Biochemist: The target is a Methyltransf_3 domain-containing protein from Mesangiospermae, possibly a single domain of it: MLLKLINPKKTIEIGVFTGYSLLLTALAIPDDGKILAIDVDRKTYEIGLPFIKKAGVELKIDYIESQALPVLDKLLEDQKNEGSFEFAFVDADKVNYLNYHERLMKLVKVGGVVIYDNALWGGTVTWPEEEVPEDMRESRLSFLEFNKSIAVDPRIDSSLAAFGDGITICRRIC

The starting minibinder is: HLSRPELQELNERYANGFRFYQSYRGLLMFLYRLFAAKGERAVAREASDAIAQLDREFAAFVAEYERRRN

Co-folded model of the target and the binder:
């Protein structure tokens, strides 16, 4: 729904995994829309890729096997890329969300939207708190600190959507 | 039988498999529904067969996890 309202032609997705969110984005954006999709784990993406191809959207996707920060920094070396993106979706390592945010506030146009997702561990198993792995606790803490920083950022108008588990929606306003 | 640190380590080892199952099954189910609605029966059948295979593999994965947990 939101993507159809935005109707973006140039987008970024940081964190791909199986490509499920990437598929949904690709199906929702215009026929001539493009997604720059960045993840280090190509093998997991390739498991679902044949089905993504059957959906007919692979020409919208430019997949880059890389850590995201070098790619974002490379984009910013060309001033033409500043403000050129209309939408970004981030579902990746929470400790880097502020680092991604600083680059995306230059790459995404004023009036553009960035979504930060914390649904990494929506598995079929719910663990008691004392059994939760330490890295998952650290990730939750990182996301909470990120949201505090977002709440006071004058460049954006933000809301924590009640839709899903911890989706932060940012509209760039300056 | 397992201590809190041992359970945390086990869960860390298995967490990606649980995440993969949920994500990939979601992708396959969405495509099944999409192609079924379009009348693309062969592709919808491929998706449903992949779901059935994934569910069998996940059941074995869960059984191994539960054996190690207990």
């Amino acid at each position: 729904m939101l993507l159809k309202l935005i109707n973006p032609k140039k987008t970024i997705e940081i964190g791909v995994f199986t490509g499920y969110s990437l598929l949904l984005t690709a199906l929702a954006i215009p026929d001539d829309g493009k997604i720059l999709a960045i993840d280090v784990d190509r093998k997991t993406y390739e498991i679902g890729l044949p089905f993504i191809k059957k959906a007919g959207v692979e020409l919208k996707i430019d997949y880059i096997e890389s850590q995201a920060l070098p790619v974002l920094d490379k984009l910013l070396e060309d001033q033409k890329n500043e403000g050129s993106f209309e939408f970004a979706f981030v579902d990746a390592d929470k400790v880097n969300y502020l680092n991604y945010h600083e680059r995306l506030m230059k790459l995404v146009k004023v009036g553009g939207v960035v979504i930060y997702d914390n649904a990494l561990w929506g598995g079929t198993v719910t663990w008691p708190e004392e059994e939760v792995p330490e890295d998952m606790r650290e990730s939750r803490l990182s996301f909470l600190e990120f949201n505090k920083s977002i709440a006071v950022d004058p460049r954006i108008d933000s809301s924590l959507a009640a839709f899903g588990d911890g989706i932060t929606i940012c509209r760039r306003i300056c | 039988h397992l201590s809190r640190p041992e359970l945390q380590e086990l869960n860390e080892r298995y967490a990606n498999g649980f995440r993969f199952y949920q994500s990939y099954r979601g992708l396959l189910m969405f495509l099944y529904r999409l192609f079924a609605a379009k009348g693309e029966r062969a592709v919808a059948r491929e998706a449903s067969d992949a779901i059935a295979q994934l569910d069998r593999e996940f059941a074995a994965f869960v059984a191994e996890y539960e054996r190690r947990r207990n």

Structural biologist: Every structure and binding effect we discuss is a computational prediction, not a measurement.

Biochemist: The first round changes the binder's Y to W at position 65, in helix 2. Y65 hydrogen-bonds to target W127. What happens?

Structural biologist: The change is predicted to weaken binding. The variant cannot be placed reliably on the target, perhaps because tryptophan is bulkier and lacks the tyrosine's hydroxyl. The starting design remains our reference, the best so far.

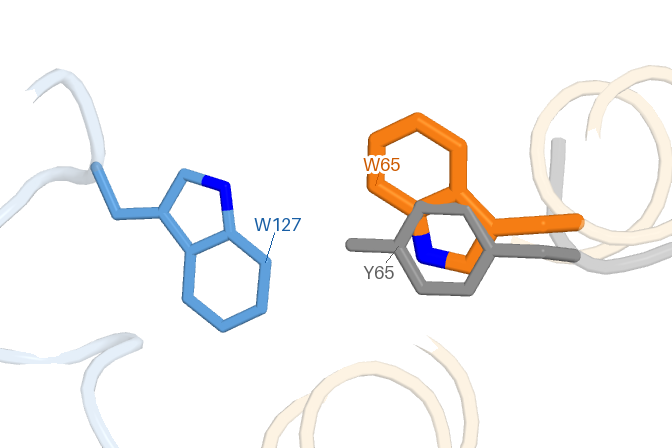
Y to W at binder position 65 beside target W127, with the old side chain gray, the new one orange and target residues blue. These views use one predicted model apiece and draw its polar contacts as dashes; the text follows the consensus of the predictions, so the two can differ.

Biochemist: Next come E to R at position 12, in helix 1, and V to D at position 43, in helix 2. E12 touches target P133 near the acidic D135, while V43 rests on target K54.

Structural biologist: Together they are predicted to strengthen binding, and both enter the reference. R12 still touches P133, and D43 forms a salt bridge with K54. Removing a repulsion and adding a charge pair could each help, but this round cannot separate them.

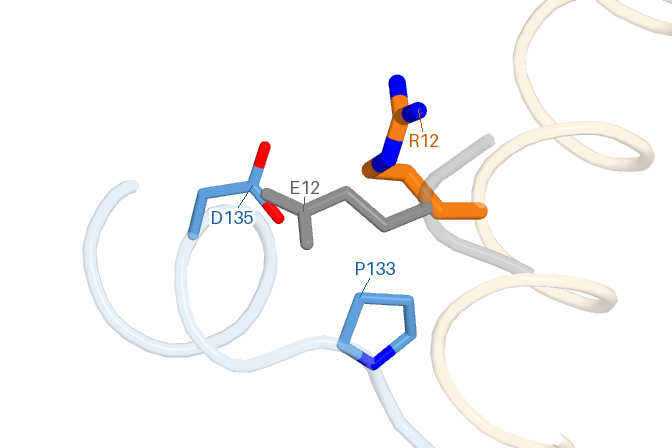
E to R at binder position 12, with target P133 and D135.

Biochemist: What about K to R at position 38, in helix 1? The lysine has no lasting contact with the target.

Structural biologist: The calculation favors it, so R38 is carried forward. It hydrogen-bonds to the backbone of target A55, which the longer arginine probably reaches more easily.

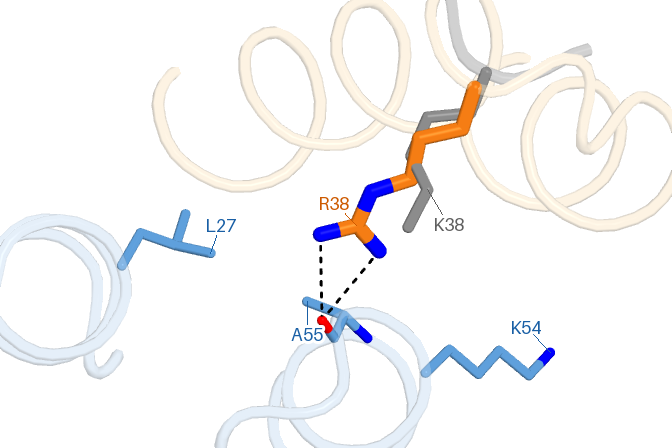
K to R at binder position 38, with target L27, K54 and A55.

Biochemist: Now L to V at position 34 and E to R at position 46. L34 grazes target L27 and A55, while E46 lies against target F51 and pairs with K54.

Structural biologist: That combination is predicted to be strongly deleterious, and no dependable bound structure emerges. I suspect the positive charge now facing K54, though the shorter valine may contribute.

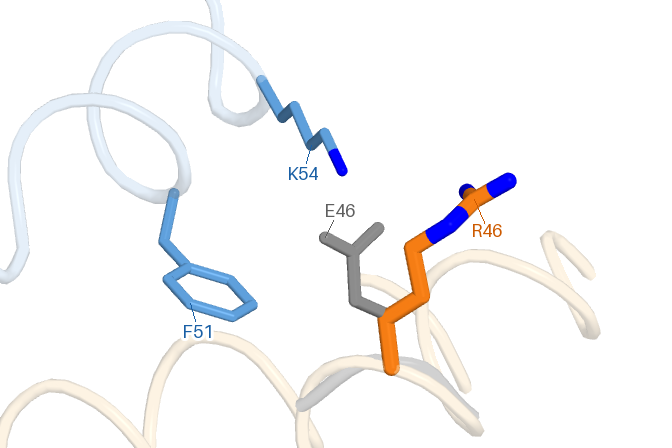
E to R at binder position 46, overlaid on the earlier design's pose, with target F51 and K54.

Biochemist: And L to F at position 31? This helix 1 leucine sits against target L23 and F51.

Structural biologist: It is predicted to weaken binding greatly. The binder's placement becomes uncertain, possibly because the ring is too big for that space.

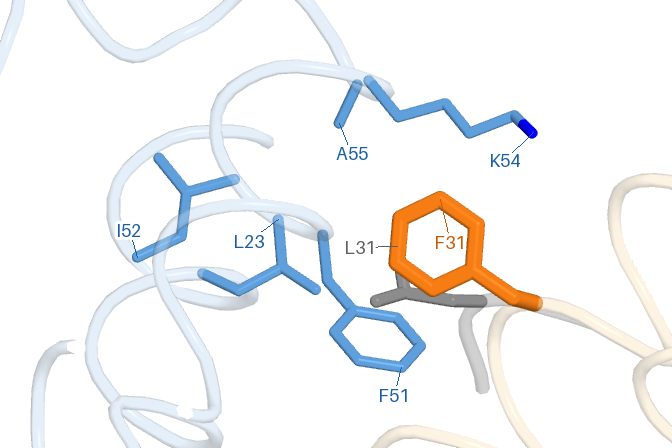
L to F at binder position 31, with target residues including L23 and F51.

Biochemist: The next round has Q to M at position 8. Q8 hydrogen-bonds to the backbone of target E130 and touches E131.

Structural biologist: This is predicted to be neutral, so the reference keeps Q8. Methionine only brushes target E130 through P133, which suggests that the lost hydrogen bond matters little.

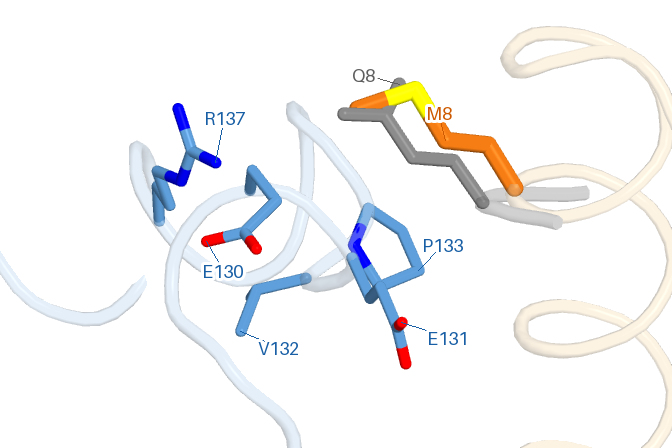
Q to M at binder position 8, with target E130 through P133 and R137.

Biochemist: Take R to W at position 38 with A to I at position 50. R38 bonds to the backbone of target A55, and A50, in helix 2, touches target F51.

Structural biologist: The pair is heavily disfavored by the calculation, with no trustworthy arrangement of the complex. Losing arginine's hydrogen bond or crowding F51 could be responsible.

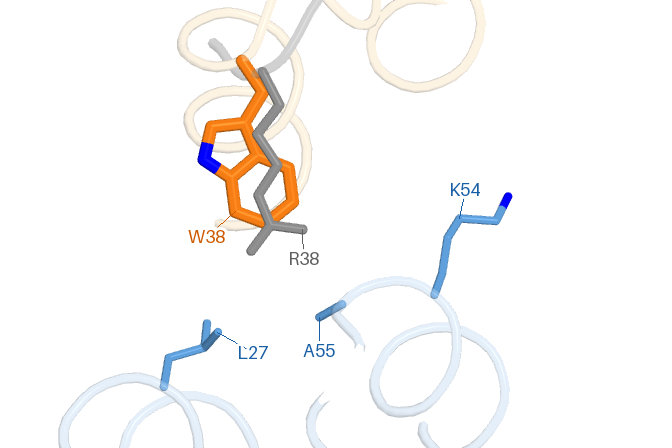
R to W at binder position 38, with target L27, K54 and A55.

Biochemist: How does Y to M at position 14 fare? The tyrosine just skims target W127.

Structural biologist: It is predicted to be harmless, but brings no gain and is not kept. M14 settles against W127, and binder R12 pairs with target D135, yet neither contact shows in the outcome.

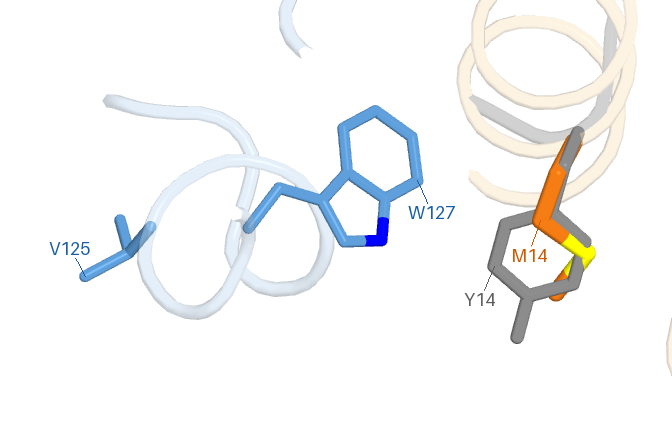
Y to M at binder position 14, with target V125 and W127.

Biochemist: Then N to H at position 11 and L to H at position 27. N11 touches target W127 and P133 and bonds to the backbone of E131. The binder's L27 lies among target Y20, L23 and I52.

Structural biologist: These are predicted to be very harmful. H11 contacts W127 and E131 but loses P133, while H27 hydrogen-bonds to target T18 and Y20. Burying a polar ring beside target L23 and F51 may cost more than those bonds repay, although either change could be at fault.

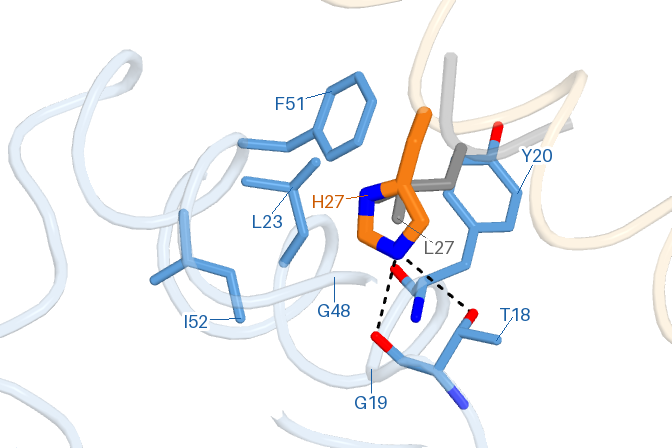
L to H at binder position 27, with target residues including T18, Y20, L23 and F51.

Biochemist: What of F to W at position 20? The binder's F20 covers target F17, T18, T44 and I47.

Structural biologist: Tryptophan is predicted to weaken binding. It keeps F17 and I47 but loses both threonines, so the larger ring seems to fit this patch less well.

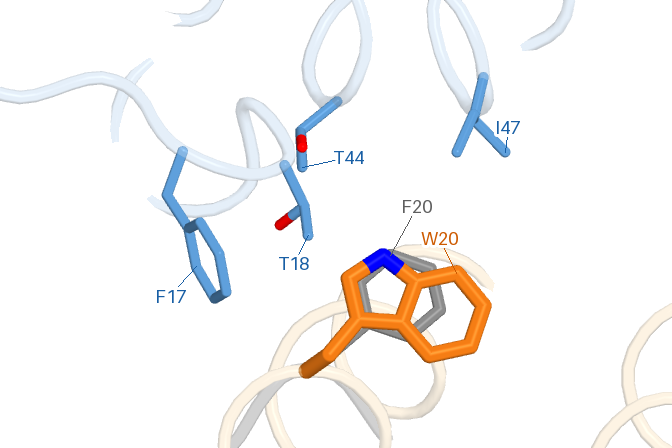
F to W at binder position 20, with target F17, T18, T44 and I47.

Biochemist: Near the end of helix 2, R69 forms a salt bridge with target E131. What does R to T at position 69 do?

Structural biologist: The predicted effect is neutral, and the reference stands. T69 makes no stable contact, while binder R12 pairs with target D135. The lost bridge may be dispensable, or offset by that pairing.

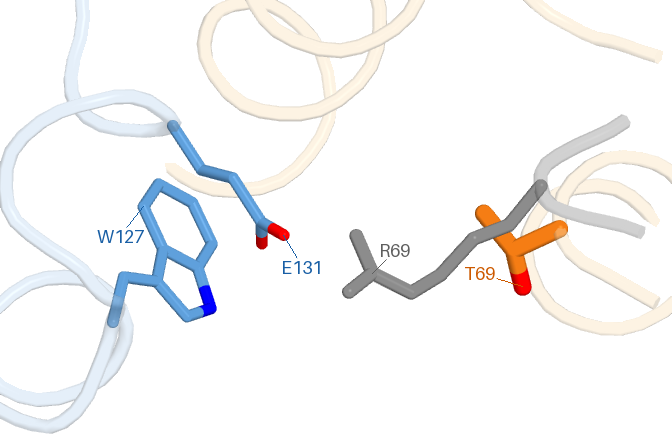
R to T at binder position 69, with target W127 and E131.

Biochemist: Consider L to R at position 27 with L to I at position 31. The first leucine contacts target Y20, L23 and I52, and the second target L23 and F51.

Structural biologist: Binding is predicted to weaken sharply, and the model gives no reliable placement. A charge in this largely nonpolar site is a plausible cause, but isoleucine's branching near the backbone could also fit poorly.

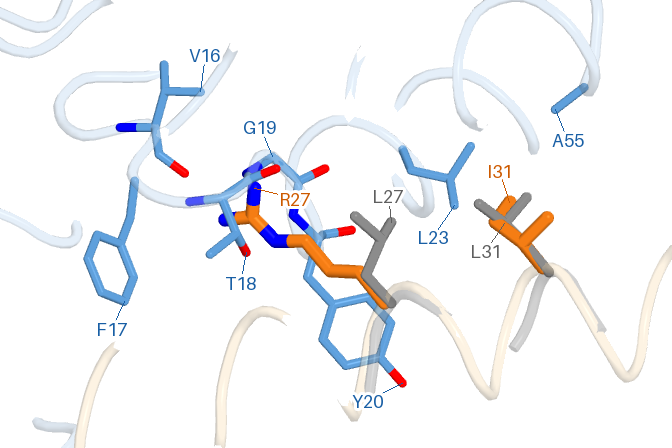
L to R at binder position 27 and L to I at position 31, overlaid on the earlier design's pose, with target residues including Y20, L23 and A55.

Biochemist: Next are L to K at position 7 and Y to N at position 14. L7 leans on target E131, and Y14 lightly touches target W127.

Structural biologist: The calculation disfavors them. K7 gains a salt bridge with E131, N14 hardly reaches W127, and binder N11 loses target P133. These contacts do not clearly explain the result.

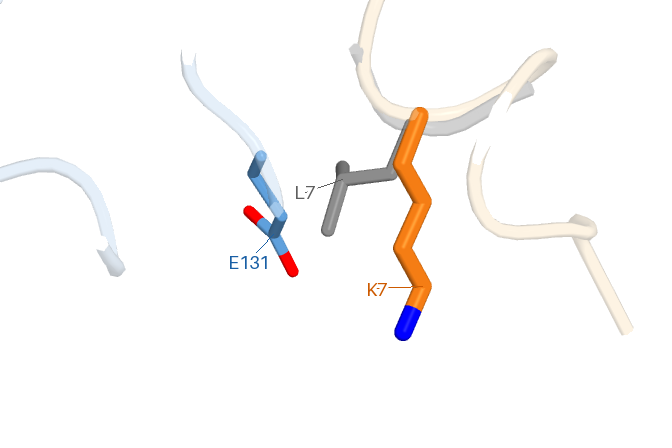
L to K at binder position 7, with target E131.

Biochemist: And Y to F at position 14 alone, given tyrosine's slight contact with target W127?

Structural biologist: That is predicted to be neutral, so Y14 stays. Phenylalanine also just grazes W127, suggesting that the hydroxyl contributes little.

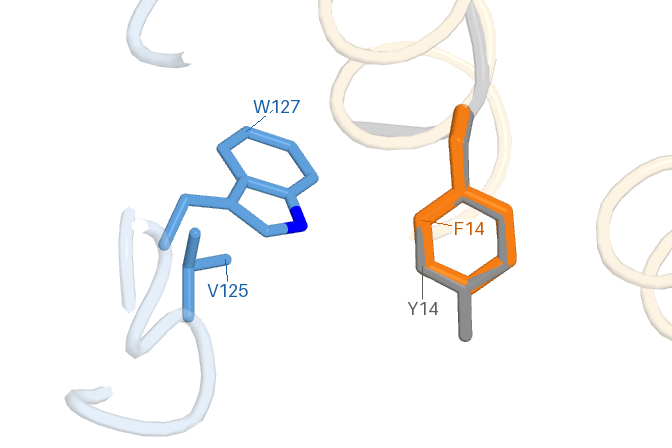
Y to F at binder position 14, with target V125 and W127.

Biochemist: Farther along helix 1, Y24 rests on target I47 and G48. What about Y to F at position 24?

Structural biologist: The calculation has no preference, and the reference is unchanged. F24 keeps both contacts, so the ring probably does the work.

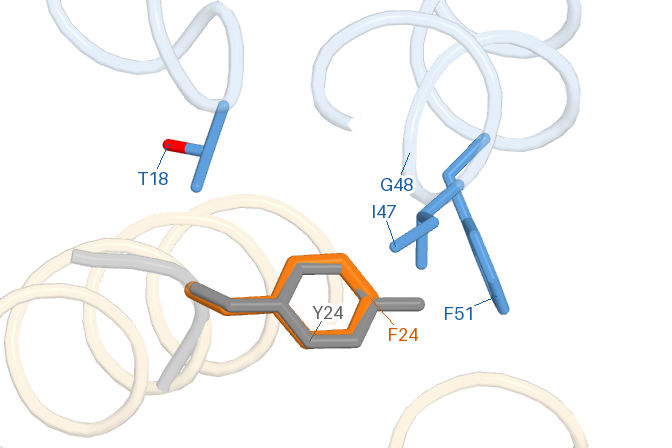
Y to F at binder position 24, with target T18, I47, G48 and F51.

Biochemist: Now L to A at position 31, where leucine meets target L23 and F51.

Structural biologist: This is predicted to be beneficial, and A31 joins the reference. It keeps only F51. Binder L27 trades target L23 for G19, G48 and F51, while binder F30 loses target Y20. The small side chain may let the helix settle more snugly, which fits the poor result with phenylalanine here.

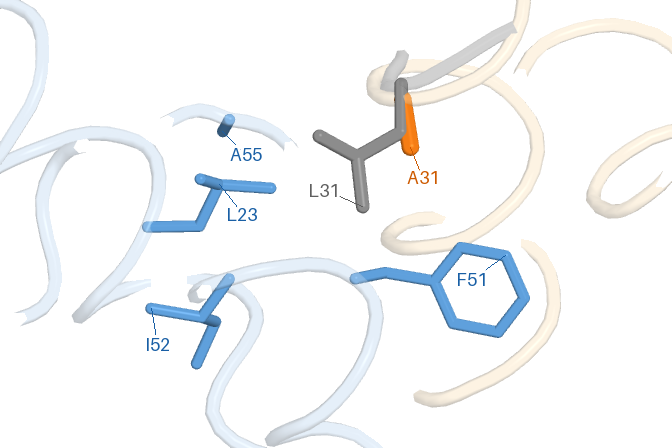
L to A at binder position 31, with target L23, F51, I52 and A55.

Biochemist: What does F to L at position 18 do? This helix 1 ring lies on G122 and T124 in a target loop.

Structural biologist: It is predicted to be harmless, with no gain, so F18 remains. Leucine only skims target W121, T124 and V125, hinting that close packing here is not essential.

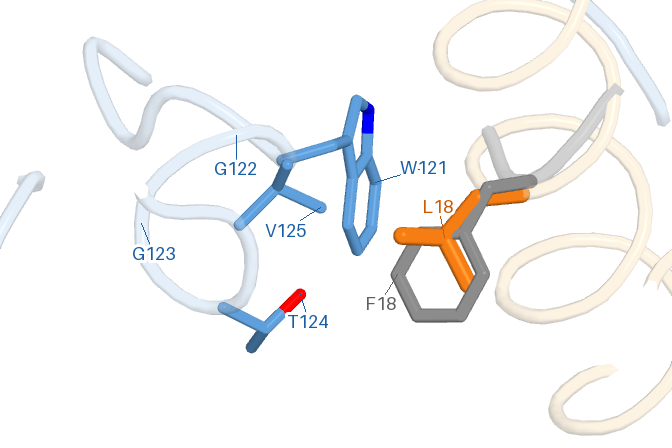
F to L at binder position 18, with target W121 through V125.

Biochemist: Which design ranks highest overall?

Structural biologist: The one carrying R12, A31, R38 and D43, which the calculation strongly favors over the start and places confidently on the target: HLSRPELQELNRRYANGFRFYQSYRGLLMFAYRLFAARGERADAREASDAIAQLDREFAAFVAEYERRRN

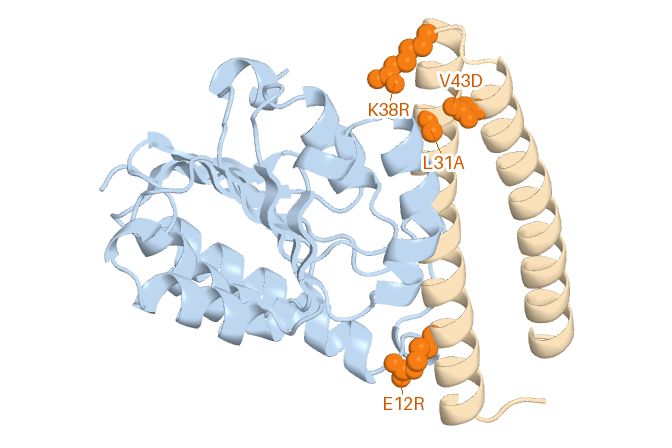
The whole final complex, with the target pale blue, the binder pale orange and side chains that differ from the start as orange spheres.

Biochemist: So what does this target want from a binder?

Structural biologist: The predictions favor a closely fitted nonpolar face on helix 1: phenylalanine at position 20 over target F17, T18, T44 and I47, leucine at 27 against target Y20 and F51, and a small alanine at 31. Around it, they favor acidic residues at 43 and 46 facing target K54, arginine at 38 reaching the backbone of target A55, and tyrosine at 65 bonding to target W127. Arginine at 12, near target D135, is favored too, though its benefit is seen only together with D43. Binder positions 8, 14, 18, 24 and 69 tolerate the single changes tried.

The predictions argue against larger rings at 20, 31 and 65. Less certainly, because those changes come in pairs, they also disfavor polar or charged residues at 27, a positive charge at 46, and bulky nonpolar residues at 38 or 50.